# Nanobody edits against a *Pichia kudriavzevii* thiamine-binding protein domain

The target was the thiamine-binding protein domain-containing protein of *Pichia kudriavzevii*.

Target sequence: MRINFRANRQITIAINTALIIGHFHPKRNTRMHCLADVAITPIGPIDSIEKALELAKPLLEASGQEYVIHDGGFTIDAEWKDAMTLVGQIHEHLHKSGFVRVHSDMRVGTRTDKAQTMQDKINVVEKKLKQ

Starting nanobody, numbered sequentially along the chain: QVQLQESGGGLVQAGGSLRLSCAASGSTSGLHLMGWYRQAPGKQRELVAVIYLVKLFYADSVKGRFTISRDNAKNTVYLQMDSLRPEDTAVYYCNAEDLFRPDIEYWGQGTQVTVSS

Predicted starting complex, target first:
Amino acid sequence: MRINFRANRQITIAINTALIIGHFHPKRNTRMHCLADVAITPIGPIDSIEKALELAKPLLEASGQEYVIHDGGFTIDAEWKDAMTLVGQIHEHLHKSGFVRVHSDMRVGTRTDKAQTMQDKINVVEKKLKQ
Amino acid sequence: QVQLQESGGGLVQAGGSLRLSCAASGSTSGLHLMGWYRQAPGKQRELVAVIYLVKLFYADSVKGRFTISRDNAKNTVYLQMDSLRPEDTAVYYCNAEDLFRPDIEYWGQGTQVTVSS
């Protein structure tokens, strides 16, 4: 097997710039809030979304995050890393509970120009109801 | 693409009841906000009732008289209208909104509700 190294000044500069930034400009902890809608499906001969959600609920509750369980999955209102960690923990728990395959379809939204929480949408709805 | 089709409107006496239905078809996954608006002649369209995720919301003018519900197996949202009044007379529109894209709204054609005294 031949390893073909193509030295490129642009690549070398980019690597050095990333290392310099990492050492000289520590980032402030900027948490990225997200809304994550997760459609979770166990796959196998005995599939039960209801059972999967029952097993997920204690983890959602214990997380301290805002969430809603609905008929196809759950929606998490949390910091990005916390939401993704929680989804991973739920998958692991389902596997430990006997589901050999678990599939999640996720839509995840973030924005930086204003808040995008479940409570913000509730507030918009309530405002519309009052005119 | 999502299409919304209302049904169940008509003429009813004051104090009567009607049940509106809104059948959704097409790419209906992710529609976590669905509801009913109404527009009386010469007035602005106003929000009447909403299902957001699992939460139900009502305008004060219909609270206690109208009930919104959803049958996800049929992709259908209902508005049960009881104790109807002449001021409830309007065209009723079904509305759906994507959870992340509020700039993408779906509207039905409307169904007429007429409440006579």

All structures and binding effects here were computed, and only experiments could confirm them.

## Candidate 1: F57V

Phe57, in the nanobody's CDR2, lay across the target's helical residues Ile122, Val125, Glu126 and Leu129. With valine there, predicted binding was much weaker, and the complex could not be modelled reliably. The short, branched side chain probably lacked the reach to cover that surface.

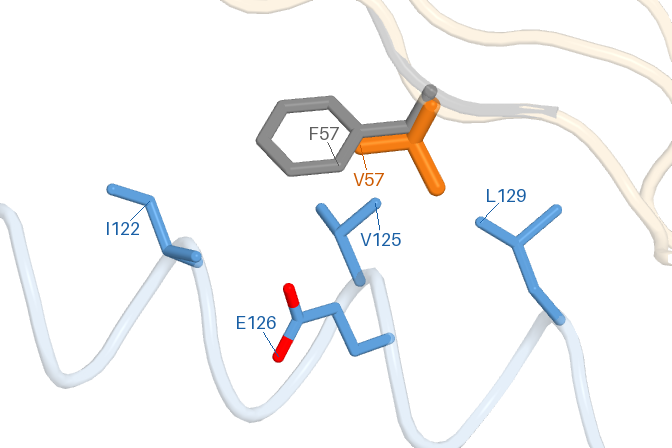
F57V laid onto the earlier pose near Ile122, Val125, Glu126 and Leu129, with the old side chain gray, the new one orange and target residues blue. These views use one predicted model apiece and draw its polar contacts as dashes; the text follows the consensus of the predictions, so the two can differ.

## Candidate 2: E105I

In CDR3, Glu105 only grazed the target's Lys128. Changing it to isoleucine left predicted binding essentially unchanged. Ile105 made no lasting contact, so the glutamate's brush with the lysine apparently contributed little.

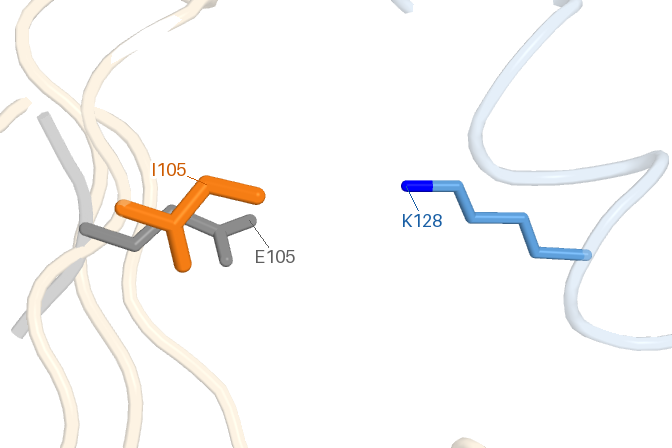
E105I with the target's Lys128.

## Candidate 3: Y58F

This edit removed the hydroxyl from CDR2's Tyr58, which had marginal contact with the target's Leu129. The candidate came out about level in the prediction. Phe58 skimmed the same leucine, suggesting that the hydroxyl was dispensable.

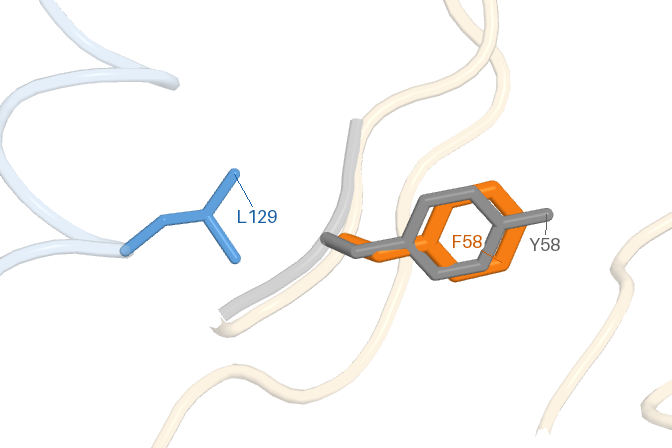
Y58F beside the target's Leu129.

## Candidate 4: Y52W

Tyr52 of CDR2 rested against Met118, Lys121 and Ile122 on the target helix. Substituting tryptophan was expected to reduce affinity. Trp52 kept all three partners, but the nanobody's Leu33 lost its contact with Lys121. The larger ring may have crowded that neighbour away.

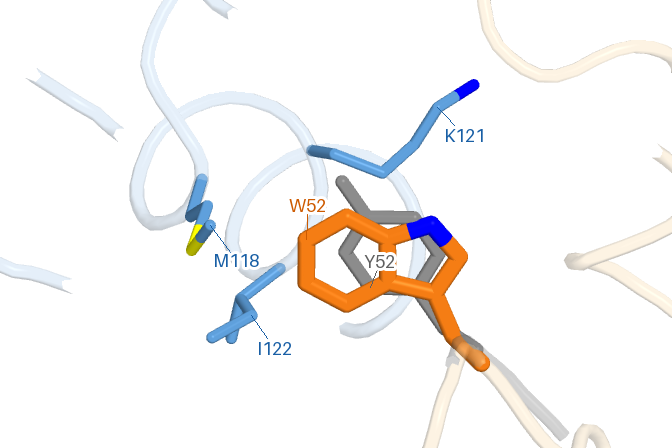
Y52W against the target's Met118, Lys121 and Ile122.

## Candidate 5: F100H

CDR3's Phe100 covered the target's strand residues Leu35, Asp37, Arg107, Val108 and Gly109. With histidine, predicted binding hardly moved. His100 gave up Asp37, kept the others and hydrogen-bonded to the backbone of Arg107 and Gly109. Those bonds may have offset the loss of a larger, greasier ring.

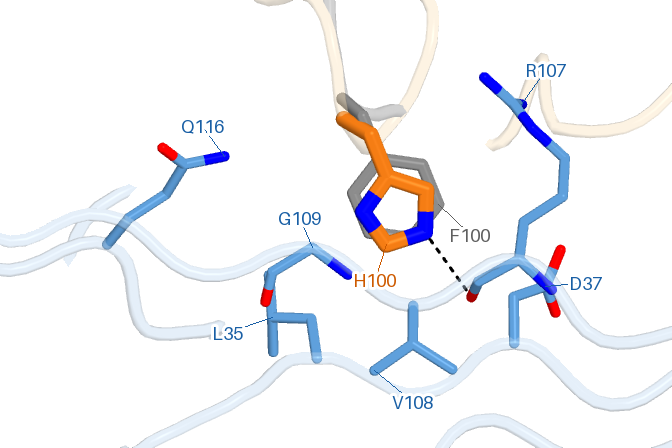
F100H among the target's Leu35, Asp37, Arg107, Val108, Gly109 and Gln116.

## Candidate 6: D103E

Asp103, a CDR3 residue with no persistent target contact, was lengthened by one methylene to glutamate. Predicted binding improved, and this candidate became the current lead. Glu103 did not engage the target either, so the contacts left the gain unexplained.

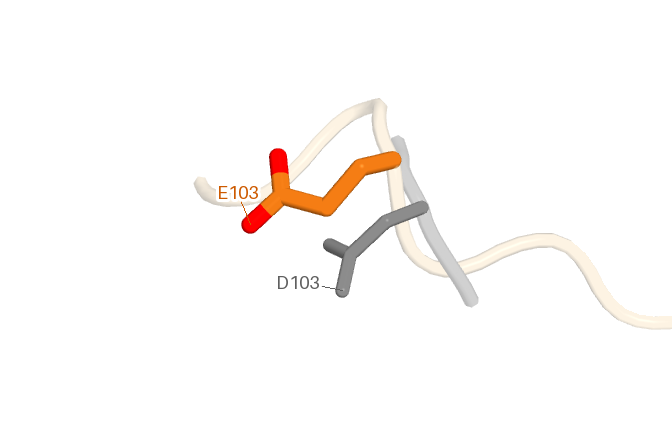
D103E, with no target residue close enough to be drawn.

## Candidate 7: H32K

His32 in CDR1 hydrogen-bonded to the target's Asp37 and leaned against both that residue and His70. Lysine was expected to bind about as well, so the current lead kept histidine. Lys32 formed a salt bridge with Asp37 but lost the ring's packing, seemingly an even trade.

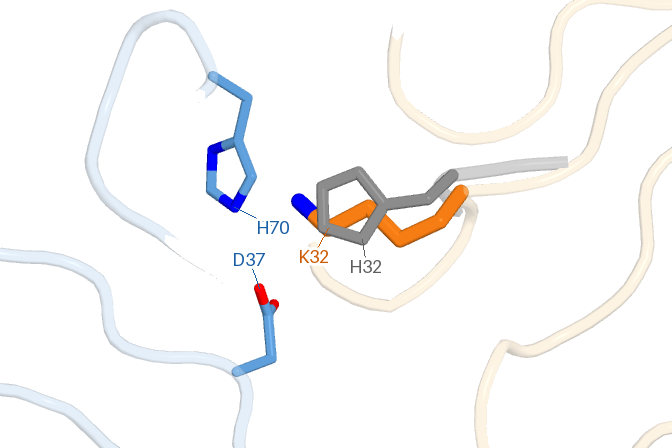
H32K with the target's Asp37 and His70.

## Candidate 8: E105W

The nanobody's Glu105, still at the fringe of the target's Lys128, was replaced by tryptophan. This candidate fell behind the current lead in the prediction. Trp105 found no stable partner on the target. Since isoleucine had lost the same contact harmlessly, the ring's bulk was the likelier problem.

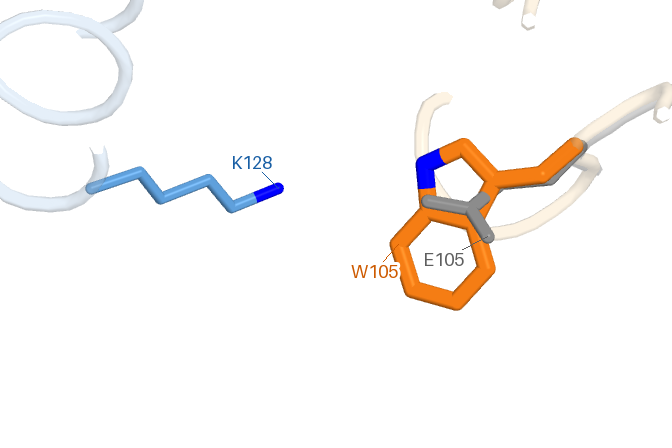
E105W with the target's Lys128.

## Candidate 9: S29N

Ser29 of CDR1 made only glancing contact with the target's Arg107. Asparagine made no appreciable difference to predicted binding. Its contact with the arginine was just as faint, consistent with a peripheral site that accepted either small polar residue.

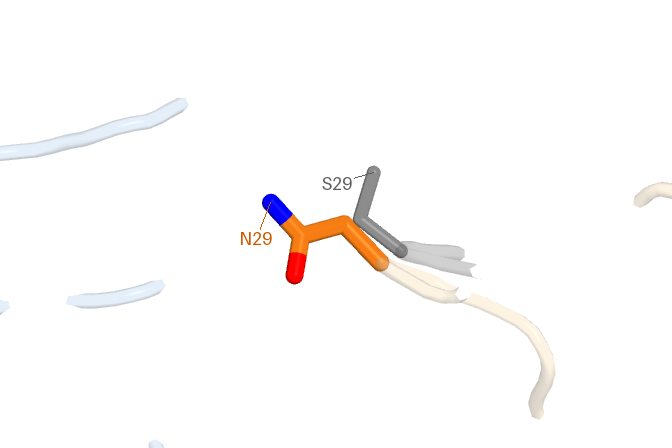
S29N, shown without any target residues.

## Candidate 10: Y52R

Arginine replaced the nanobody's Tyr52, whose ring met the target's Met118, Lys121 and Ile122. The result was expected to be a far weaker binder, and no dependable pose emerged. A positive charge probably suited neither the two hydrophobic residues nor the nearby lysine.

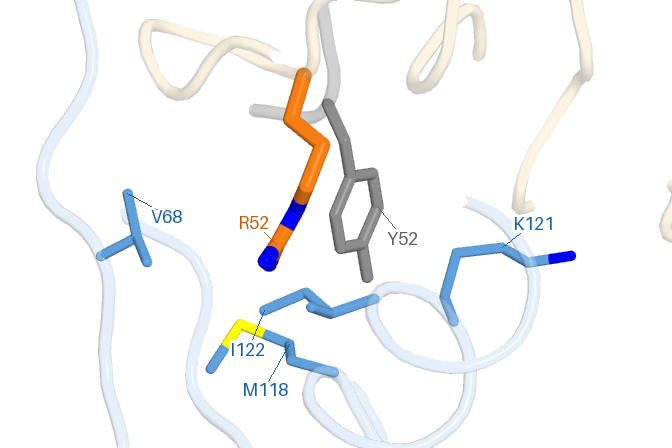
Y52R laid onto the earlier pose near the target's Val68, Met118, Lys121 and Ile122.

## Candidate 11: P102I

Pro102 in CDR3 just brushed the target's Lys121. Isoleucine there reduced predicted binding. Ile102 only skirted Arg111, Lys114 and Lys121, while the nanobody's His32 lost contact with the target's His70, and its Leu99 with Leu35. Proline restricts the backbone, so it may have held the loop in a shape that supported those contacts.

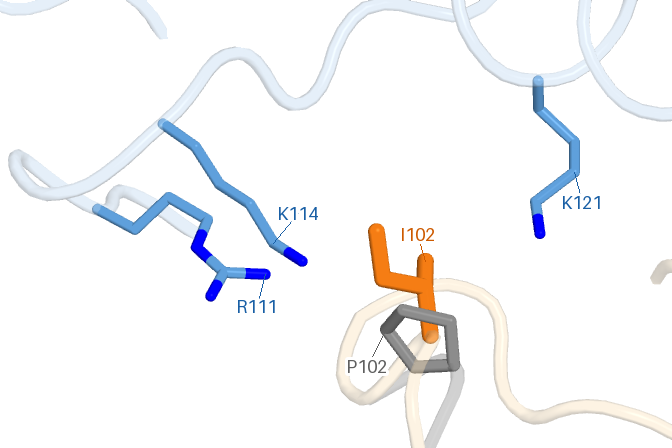
P102I near the target's Arg111, Lys114 and Lys121.

## Candidate 12: Y52D

Here aspartate took the place of the nanobody's Tyr52, next to the target's Met118, Lys121 and Ile122. Predicted binding was greatly reduced, and the model settled on no convincing arrangement. With both charges now disfavored, the site seemed to need nonpolar coverage more than a partner for Lys121.

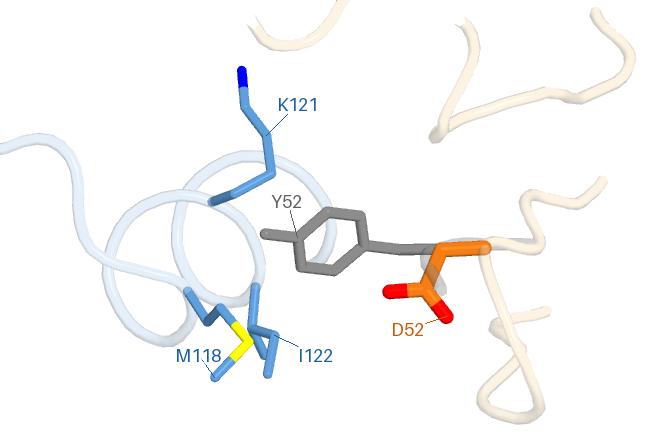
Y52D laid onto the earlier pose beside the target's Met118, Lys121 and Ile122.

## Candidate 13: F57M

The nanobody's Phe57, spanning the target's Ile122, Val125, Glu126 and Leu129, was changed to methionine. The edit was expected to enhance affinity and joined D103E in the current lead. Met57 retained only Val125, so broader contact was not the explanation. Its flexible chain may have fitted the helix more comfortably than a rigid ring, while offering reach that valine lacked.

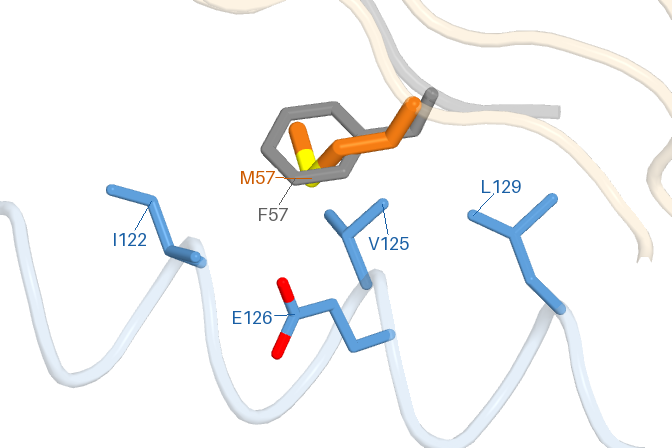
F57M with the target's Ile122, Val125, Glu126 and Leu129.

## Candidate 14: L53T

Leu53 of CDR2 bridged the target's strand residue Val68 and helical Met118. With threonine, the candidate came out far behind in the prediction. Thr53 held on to Val68 but lost Met118, probably being too short and polar to fill the hydrophobic space between them.

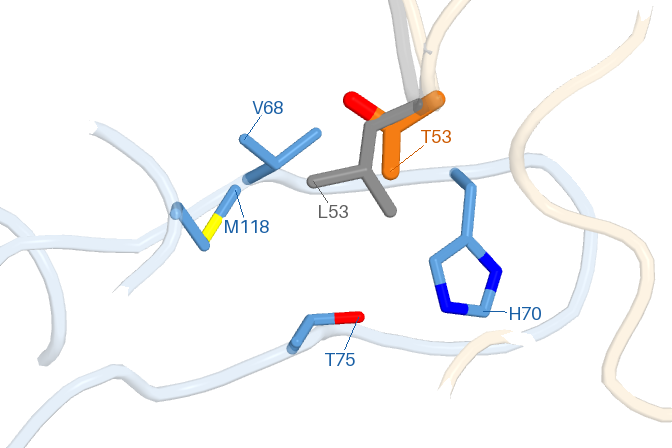
L53T among the target's Val68, His70, Thr75 and Met118.

## Candidate 15: H32K

Lysine was tried again at the nanobody's His32, which in the current lead hydrogen-bonded to the target's Asp37 and touched His70. Predicted binding was about the same. Lys32 made a salt bridge to Asp37 and this time kept His70. Either side chain apparently satisfied the aspartate, and histidine stayed.

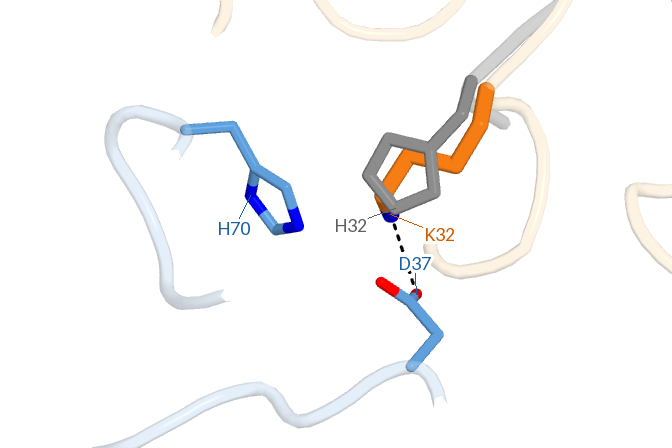
H32K with the target's Asp37 and His70.

## Candidate 16: E105Q

The nanobody's Glu105, by now without any consistent target contact, was converted to its neutral amide. Predicted binding was stronger, and the edit was carried into the current lead. Gln105 also stayed clear of the target, although the nanobody's Leu53 gained a contact with the target's Thr75. The link was unclear, and charge removal alone seemed insufficient, since isoleucine and tryptophan had not helped earlier leads.

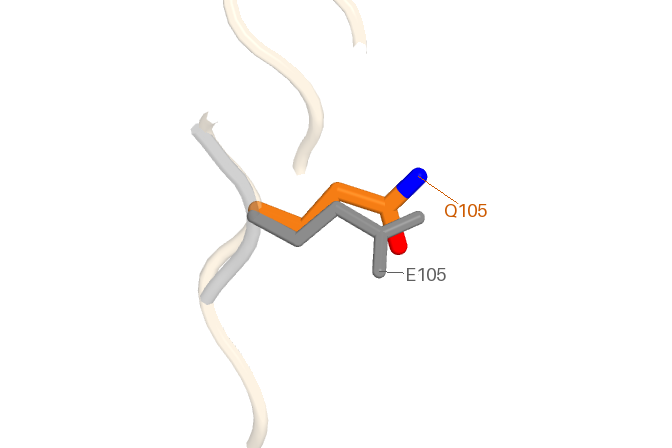
E105Q, with no target residue near enough to be drawn.

## Candidate 17: L53I

The nanobody's Leu53, now against the target's Val68, Thr75 and Met118, was swapped for its isomer. Predicted affinity was effectively unchanged, and leucine was retained. Ile53 kept all three contacts and added His70. Set beside threonine, this suggested that hydrophobic bulk mattered more than branching.

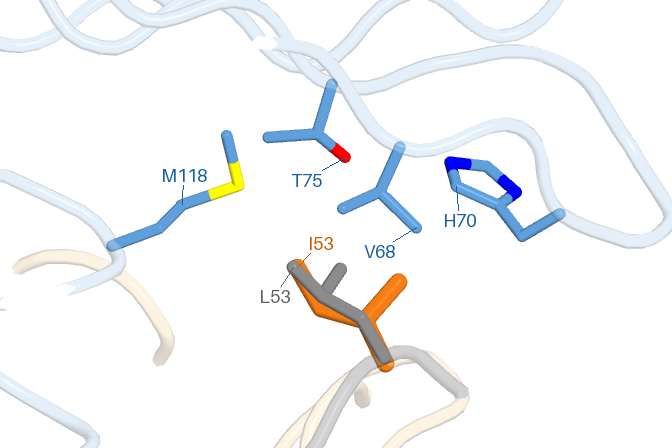
L53I among the target's Val68, His70, Thr75 and Met118.

## Candidate 18: Y52G

Glycine removed the side chain of the nanobody's Tyr52 from the target's Met118, Lys121 and Ile122. Predicted binding was far weaker. Gly52 merely grazed Val125, and contacts shifted around it. The nanobody's Leu33 moved from Lys121 to Val124, its His32 traded His70 for packing against Asp37, and its Leu53 lost Thr75. Its Ser29 gained a backbone hydrogen bond to Arg107. The tyrosine had probably helped position the neighbouring loops as well as covering the helix.

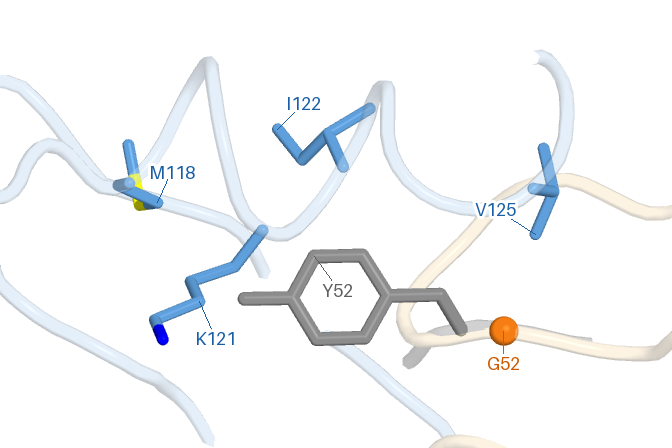
Y52G with the target's Met118, Lys121, Ile122 and Val125.

## The resulting design

The best design was candidate 16, carrying D103E, F57M and E105Q. It was expected to be a much stronger binder than the starting nanobody, and its interface was modelled with confidence.

Final sequence: QVQLQESGGGLVQAGGSLRLSCAASGSTSGLHLMGWYRQAPGKQRELVAVIYLVKLMYADSVKGRFTISRDNAKNTVYLQMDSLRPEDTAVYYCNAEDLFRPEIQYWGQGTQVTVSS

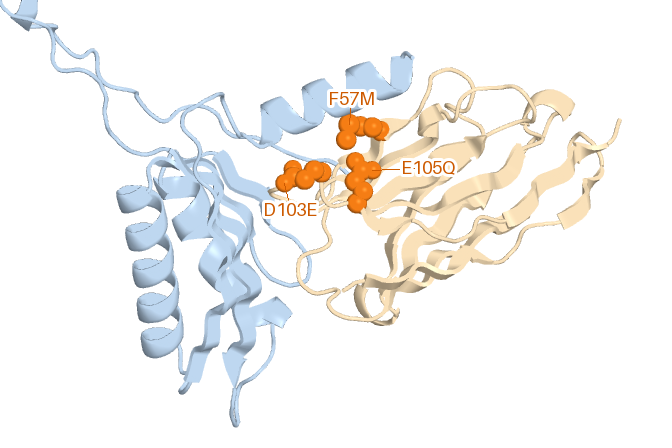
The whole final complex, with the target pale blue, the nanobody pale orange and the side chains that differ from the start as orange spheres.

## What this target wants from a binder

The predictions favored well-fitted, largely hydrophobic coverage of the target helix from Met118 to Leu129, chiefly by CDR2. Nanobody position 52 preferred tyrosine to every alternative tried. Position 53 needed a hydrophobe such as leucine or isoleucine between Val68 and Met118. At position 57, methionine against Val125 was favored over phenylalanine.

On the target's strands, the models accepted phenylalanine or histidine at nanobody position 100, and histidine or lysine at position 32 facing Asp37. The nanobody's Glu97 and Asp98 formed salt bridges with Lys121 and Arg107, and its Leu47, Leu99 and Asn72 also contributed contacts, though none of these was varied. Away from direct contact, Glu103 and Gln105 were favored for reasons the structures did not reveal.

The predictions argued most strongly against a charge or a missing side chain at position 52, and against short, branched residues such as threonine at 53 or valine at 57. They also disfavored tryptophan at 52 or 105, and isoleucine in place of Pro102.